# Editing an antibody against dihydroneopterin aldolase

The target is dihydroneopterin aldolase from Rhodospirillales, an enzyme of folate biosynthesis. The site combines short stretches of strand and helix with neighbouring loops, and the binder is an antibody Fv.

Target sequence: MRISEATLVLRGFEVQASIGIHDFEKAAPQRLLIDIELTLNSAARPEADHIDHVVDYDFLRTETAKLLTARHYELQETLCHDIAEFCLARSEVRHVSVYSRKPDVYPDCESVGFRLMASK

Starting antibody: VH: EVQLVESGGGLVQPGRSLRLSCTASGFTFNIFYMDWVRQAPGKGLEWVAEIANKFRDYHTEYAESVKGRFTISRDDSKSIVYLQMNSLRTEDTALYYCTRNIIRKGRLGPGVVMDVWGKGTTVTVSS VL: DIQMTQSPSSVSASVGDRVTITCRASQSIDYDLNWYQQKPGKAPKLLIYKADSLESGVPSRFSGSGSGTDFTLTISSLQPEDFASYFCQQRYGYPLTFGGGTKVEME

Modelled complex:
Amino acid sequence: MRISEATLVLRGFEVQASIGIHDFEKAAPQRLLIDIELTLNSAARPEADHIDHVVDYDFLRTETAKLLTARHYELQETLCHDIAEFCLARSEVRHVSVYSRKPDVYPDCESVGFRLMASK
Amino acid sequence: EVQLVESGGGLVQPGRSLRLSCTASGFTFNIFYMDWVRQAPGKGLEWVAEIANKFRDYHTEYAESVKGRFTISRDDSKSIVYLQMNSLRTEDTALYYCTRNIIRKGRLGPGVVMDVWGKGTTVTVSS
Amino acid sequence: DIQMTQSPSSVSASVGDRVTITCRASQSIDYDLNWYQQKPGKAPKLLIYKADSLESGVPSRFSGSGSGTDFTLTISSLQPEDFASYFCQQRYGYPLTFGGGTKVEME
Repeated sequence: MRISEATLVLRGFEVQASIGIHDFEKAAPQRLLIDIELTLNSAARPEADHIDHVVDYDFLRTETAKLLTARHYELQETLCHDIAEFCLARSEVRHVSVYSRKPDVYPDCESVGFRLMASK
Repeated sequence: EVQLVESGGGLVQPGRSLRLSCTASGFTFNIFYMDWVRQAPGKGLEWVAEIANKFRDYHTEYAESVKGRFTISRDDSKSIVYLQMNSLRTEDTALYYCTRNIIRKGRLGPGVVMDVWGKGTTVTVSS
Repeated sequence: DIQMTQSPSSVSASVGDRVTITCRASQSIDYDLNWYQQKPGKAPKLLIYKADSLESGVPSRFSGSGSGTDFTLTISSLQPEDFASYFCQQRYGYPLTFGGGTKVEME
């Protein structure tokens, strides 16, 4: 079997976040939905069935939560950039896709968001 | 399992002081604005105070009836909101609730709501 | 300060009745009005926000309307669990203020 691409996916990670430029966004937190997809190089694939040998989902959740508790983000673009940076700092990550969206801002939209894709 | 638990209520004489605590769990406390709301026996709800998060420099707002006597504060490392009540009066007798604010999507636009409340702690001010 | 005048202060009603509660602001608050329900011995619970939006899990017999200074909460067919006190709250400006409350009690 020849594996052409392996992707780790976190989808629909719901958090409360201090984010946005509007006065109401600076007066209370709001829901934010985050998708992260990591394309892994061949060295990151597990050689044994152990957690020690894989990039895990807890890293993505934990590091994203640290960013969101450390500052107010004015723009989703900045958050997506910071998420992409910590992902690409991992030697096992070749490519990242980050999609952040606010579902609660506009009554006539499902959400408003920003998506960023980056490589080493 | 979002919870707010108030404590520190009791019986005190007029002119004395009391400090209430509200311990939060199950959510990222440090980004939330926190409020105290009180309810005198058999009466309605009265908003008392609000404290912002650290990104708004912990800005505070007070009801006129308590301004200068009450101080709201928070310790984000412990997930606790405090209400320091000085120069207590008989009209401060009430059940004191802790609550948090969040944005909700409304049909007419976003709204800020108090979505989670504690069970309250009772303060009785009498001689 | 924005004062909220809520009426009636109490209403006696039977299961199945239509109940209407009004809230009037001393100045325009646009749509920045929330409704809370409080059952005896319990903390308040969010019912309606931004004038007419129902909180998740709130039955459709509850509805809100109004804008500016005049707002209405309606219970279309009163149920036994709806006997409670109801409070409006404005979010337009500090200090935040509640209406005086309306107690809905069994006839």

Residues are numbered sequentially along each chain, not by an antibody numbering scheme. All structures and binding outcomes here come from computation, not experiment.

At the start, the heavy-chain loops make the interface. CDR-H1 lies against target Gln16 to Ser18, CDR-H2 meets target Ala70 to His72, and CDR-H3 spans target Phe24, Pro29 and the loop from Pro103 to Cys109. Each trial is compared with the reference, the best design so far.

## Trial 1: heavy-chain Y33G

Problem: What happens when Y33G removes an aromatic side chain from CDR-H1?

Solution: The edit is predicted to be tolerated, with no clear change, so the reference stays. Heavy-chain Tyr33 hydrogen-bonds to the backbone of target Lys26 and rests against Ala27. Glycine only grazes Ala27, and heavy-chain Val112 loses contact with target Ala28. The tyrosine's interactions appear dispensable.

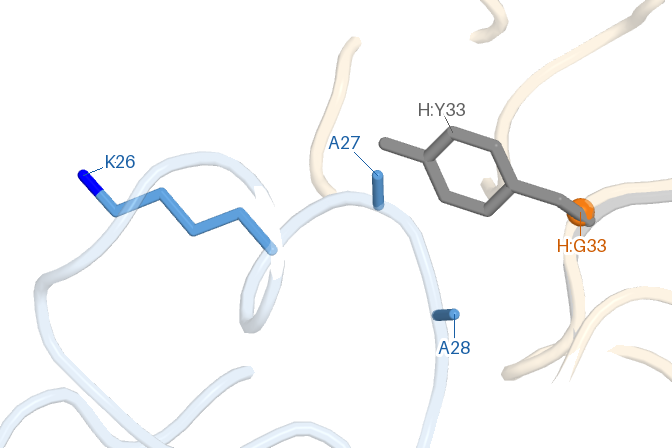
Heavy-chain Y33G, with the old side chain in gray, the new residue in orange and target Lys26, Ala27 and Ala28 in blue. Here and below, any dashes link polar atoms that lie close in one sampled model; the text goes by what most predictions agree on, which may be fewer bonds.

## Trial 2: heavy-chain R56A and N101T

Problem: How do R56A in CDR-H2 and N101T in CDR-H3 fare together?

Solution: The pair is a predicted loss and is dropped. In the reference, heavy-chain Arg56 lies against target Lys26 and bonds to its backbone, while heavy-chain Asn101 skims target Ala28 and Pro29. The variant cannot be placed reliably on the target, and neither edit can be blamed alone.

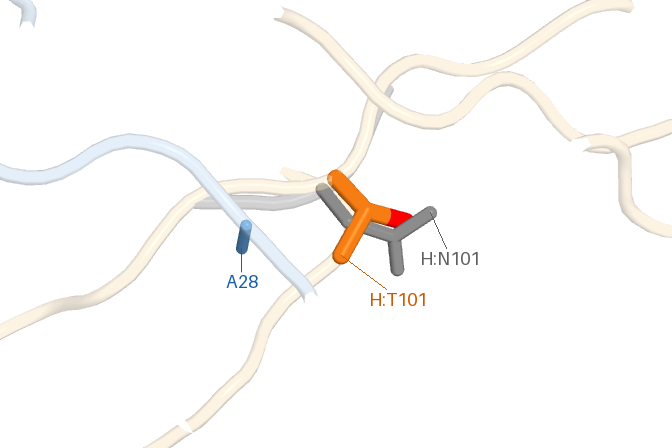
Heavy-chain N101T beside target Ala28.

## Trial 3: heavy-chain I102S

Problem: What does I102S do by putting a small polar residue in CDR-H3?

Solution: The variant is predicted to bind worse, and isoleucine stays. Heavy-chain Ile102 sits against target Gln16. Serine may offer too little surface there, although no dependable model of the complex is available to confirm this.

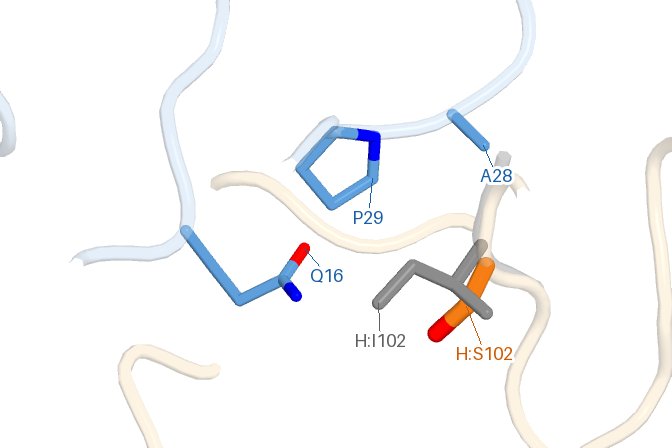
Heavy-chain I102S with target Gln16, Ala28 and Pro29.

## Trial 4: heavy-chain K105A

Problem: What follows when K105A trims a long, charged CDR-H3 side chain?

Solution: The edit is predicted to be damaging and is set aside. Heavy-chain Lys105 hydrogen-bonds to the backbone of target Pro103, Tyr106 and Cys109, and lies along Asp104 and Pro107. A lysine's amino group suits a cluster of backbone carbonyls, which alanine's methyl cannot bond to. That plausibly explains the loss, though the variant's binding geometry is uncertain.

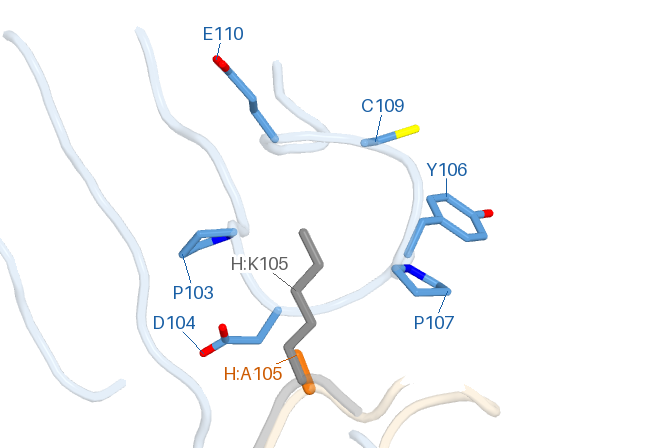
Heavy-chain K105A with target Pro103, Asp104, Tyr106, Pro107 and Cys109.

## Trial 5: heavy-chain I102F

Problem: How does CDR-H3 respond to the aromatic ring of I102F?

Solution: This is a predicted gain, and the variant becomes the reference. Where isoleucine meets only target Gln16, heavy-chain Phe102 also reaches Pro29, Gln30 and Arg31. Heavy-chain Lys105 meanwhile loses its bond to target Tyr106. Together with the serine result, this suggests that position 102 rewards a broad side chain able to cover proline and the carbon stems of polar residues.

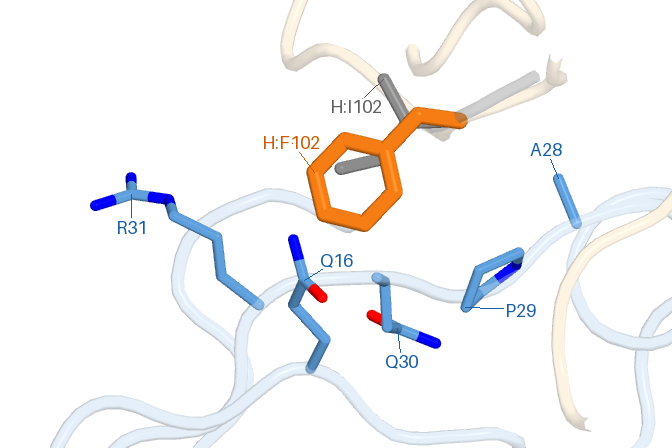
Heavy-chain I102F with target Gln16, Pro29, Gln30 and Arg31.

## Trial 6: heavy-chain R56E

Problem: What comes of reversing a CDR-H2 charge with R56E?

Solution: Predicted binding is about the same, and the reference keeps arginine. Heavy-chain Arg56 now touches target Lys26 with their positive charges close together. Glutamate removes that repulsion but hardly reaches the lysine. The effects may cancel, or the position may simply matter little.

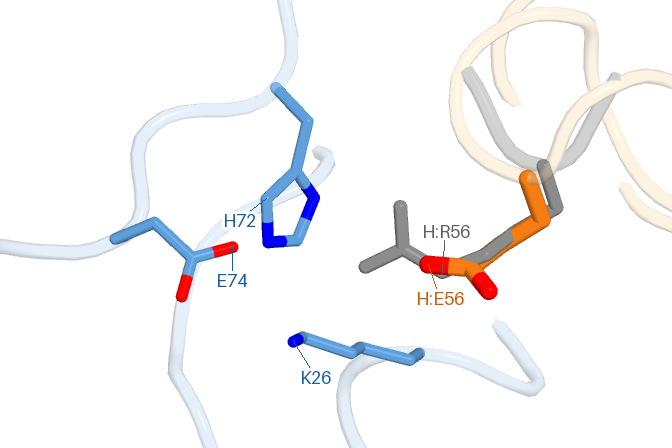
Heavy-chain R56E with target Lys26, His72 and Glu74.

## Trial 7: heavy-chain I103M and L108R

Problem: What is the joint effect of I103M and L108R in CDR-H3?

Solution: The pair is predicted to be advantageous, and both edits are carried forward. Heavy-chain Ile103 contacts target Phe24, Ala28, Pro29 and Gln30. Methionine trades the packing at Ala28 and Pro29 for target Asp104 and Val105, while keeping the backbone-to-backbone hydrogen bond with Pro29.

Heavy-chain position 108 makes no consistent target contact as either leucine or arginine. Methionine's longer, flexible reach is therefore a plausible explanation, but the trial does not separate the edits.

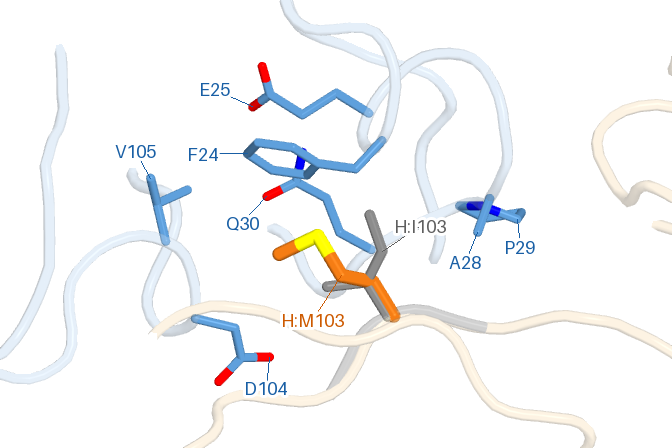
Heavy-chain I103M with target Phe24, Pro29, Gln30, Asp104 and Val105.

## Trial 8: heavy-chain F55Y

Problem: What changes when F55Y adds a hydroxyl to a CDR-H2 ring?

Solution: The result is a predicted loss, so phenylalanine remains. Heavy-chain Phe55 nestles against target Ser18, Ala70, Arg71 and His72. Tyrosine gains hydrogen bonds to the backbone of Ala70 and Arg71, but its packing shrinks to Arg71 and His72. The new bonds may not repay the poorer fit and the cost of stripping water from the hydroxyl.

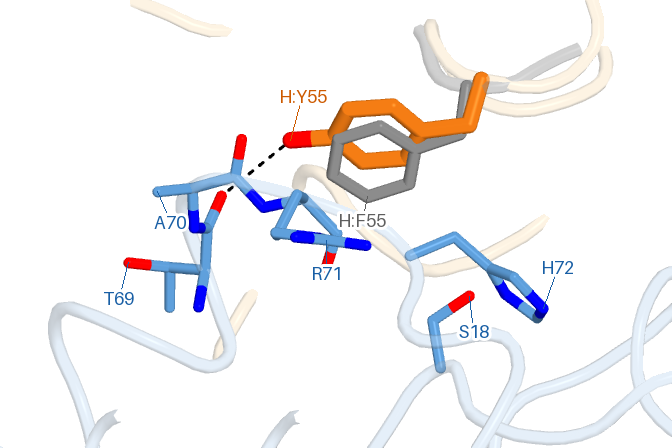
Heavy-chain F55Y with target Ser18, Ala70, Arg71 and His72.

## Trial 9: heavy-chain F32L and F55N

Problem: How does the antibody fare with F32L in CDR-H1 and F55N in CDR-H2?

Solution: It is predicted to bind far worse, and neither edit is kept. The pair removes the heavy-chain Phe32 ring from target Gln16 and Pro29, and the Phe55 ring from the patch around target Arg71. No trustworthy bound arrangement emerges. Losing two aromatic surfaces is a likely cause, but each one's share is unknown.

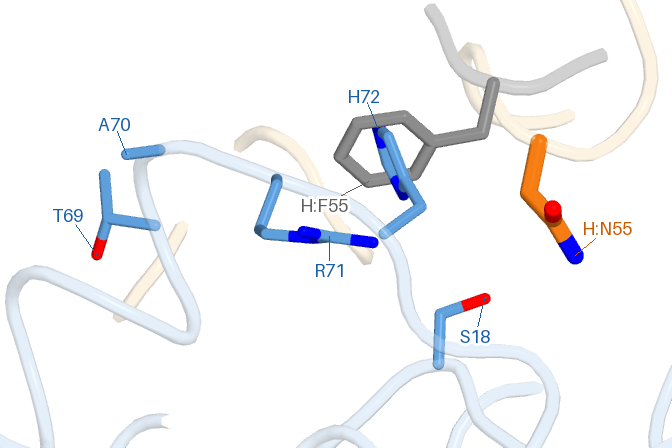
Heavy-chain F55N with target Ser18 and Thr69 to His72.

## Trial 10: heavy-chain F27H and I31L

Problem: What do F27H and I31L do together in CDR-H1?

Solution: They are predicted to be damaging, leaving the reference unchanged. Heavy-chain position 27 only brushes target Gln16 with either side chain. Heavy-chain Ile31 fits against target Gln16, Ala17, Ser18 and Pro29, whereas leucine misses Ser18. Isoleucine's branching may suit this strand better, though the histidine could also disturb the antibody's own loop.

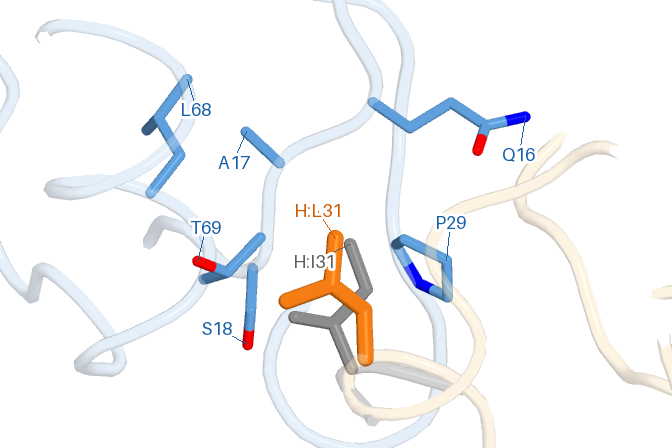
Heavy-chain I31L with target Gln16, Ala17, Ser18 and Pro29.

## Trial 11: heavy-chain Y33H

Problem: What happens when Y33H gives CDR-H1 a smaller, nitrogen-bearing ring?

Solution: The variant is predicted to bind better and becomes the reference. Heavy-chain Tyr33 touches target Lys26 and Ala27 but bonds only to the Lys26 backbone. Histidine bonds to both backbones and still rests on Ala27. Since glycine is tolerated here, histidine seems to add a polar fit that tyrosine lacks.

The close approach of like charges between heavy-chain Arg56 and target Lys26 also disappears, although removing it through R56E brings no predicted gain.

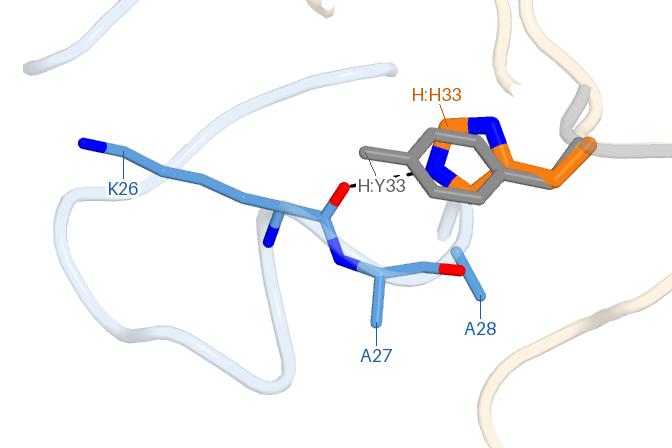
Heavy-chain Y33H with target Lys26, Ala27 and Ala28.

## Trial 12: heavy-chain K105A

Problem: How does K105A behave in the updated reference?

Solution: It is again a predicted loss, and lysine stays. Heavy-chain Lys105 bonds to the backbone of target Pro103 and Cys109 and contacts Asp104 and Pro107. Alanine retains only the Asp104 contact. The same outcome in two backgrounds supports reading this lysine as an anchor.

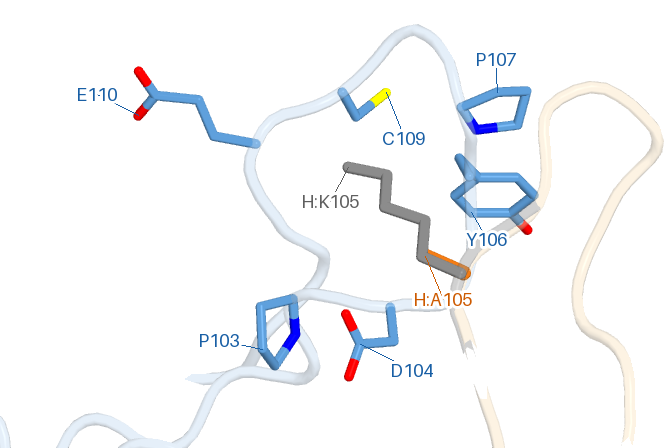
Heavy-chain K105A beside target Pro103, Asp104, Pro107 and Cys109.

## Trial 13: heavy-chain F55L

Problem: What results when F55L swaps a CDR-H2 ring for a branched hydrocarbon?

Solution: The variant is predicted to bind worse and is discarded. Heavy-chain Leu55 keeps phenylalanine's contacts with target Arg71 and His72 but loses Ser18 and Ala70. Tyrosine gives up the same packing, which suggests that covering the whole patch matters.

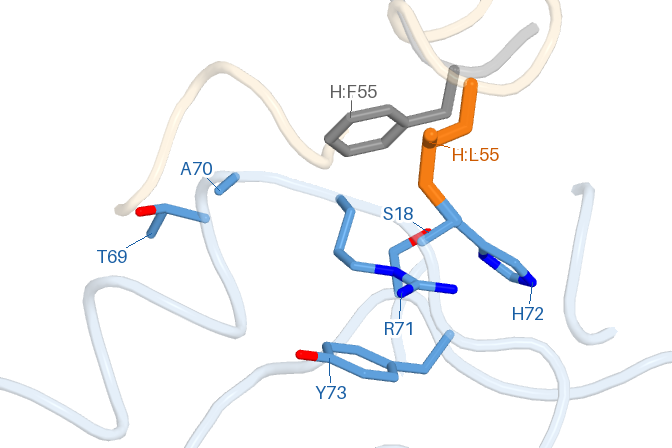
Heavy-chain F55L with target Ser18, Ala70, Arg71 and His72.

## Trial 14: heavy-chain P110V

Problem: What does replacing a CDR-H3 proline through P110V do?

Solution: The edit is predicted to be damaging, so proline stays. Both heavy-chain residues touch target Phe24 and Val105, so the contacts do not explain the difference. Proline's constrained backbone may help hold the loop in shape.

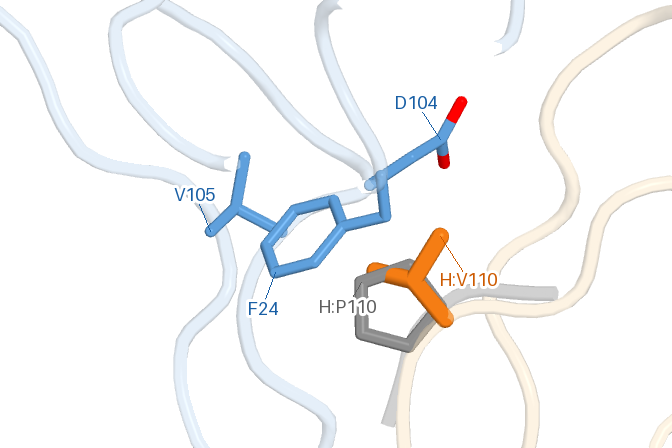
Heavy-chain P110V with target Phe24, Asp104 and Val105.

## The final design

The best design is the reference from trial 11, carrying heavy-chain Y33H, I102F, I103M and L108R with the light-chain sequence unchanged. It is predicted to bind far better than the start, with moderate confidence in the modelled interface.

Final antibody: VH: EVQLVESGGGLVQPGRSLRLSCTASGFTFNIFHMDWVRQAPGKGLEWVAEIANKFRDYHTEYAESVKGRFTISRDDSKSIVYLQMNSLRTEDTALYYCTRNFMRKGRRGPGVVMDVWGKGTTVTVSS VL: DIQMTQSPSSVSASVGDRVTITCRASQSIDYDLNWYQQKPGKAPKLLIYKADSLESGVPSRFSGSGSGTDFTLTISSLQPEDFASYFCQQRYGYPLTFGGGTKVEME

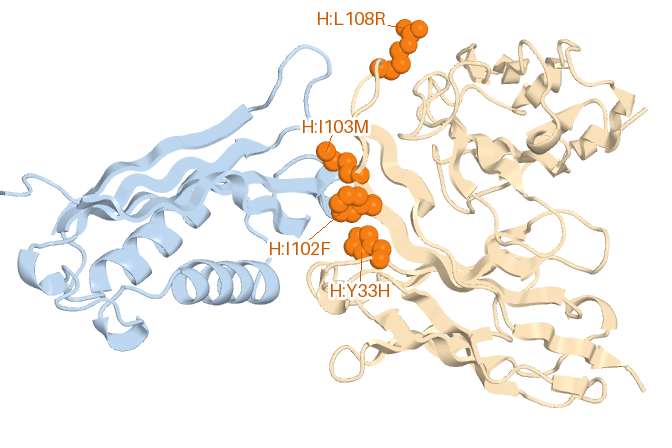
The whole final complex, with the target in pale blue, the antibody in pale orange and side chains that differ from the start as orange spheres.

## What this target wants from a binder

The predictions favor well-fitted nonpolar side chains on the heavy-chain loops. Heavy-chain Phe102 covers target Gln16 and Pro29 to Arg31, while heavy-chain Phe55 spans target Ser18 and Ala70 to His72. Heavy-chain Ile31, Phe32 and Met103 fit the same pattern, although their support comes only from paired edits.

They also favor polar side chains that reach the target's backbone: heavy-chain Lys105 at target Pro103 and Cys109, and heavy-chain His33 at target Lys26 and Ala27. Heavy-chain position 56 appears to accept either charge.

Among heavy-chain edits, the predictions argue against serine at 102, alanine at 105, valine at 110, and tyrosine or leucine at 55. They also disfavor R56A with N101T, F27H with I31L, and especially F32L with F55N. An extra hydrogen bond is not automatically a predicted gain: beside target Ser18 and Ala70, the plain phenyl ring is preferred.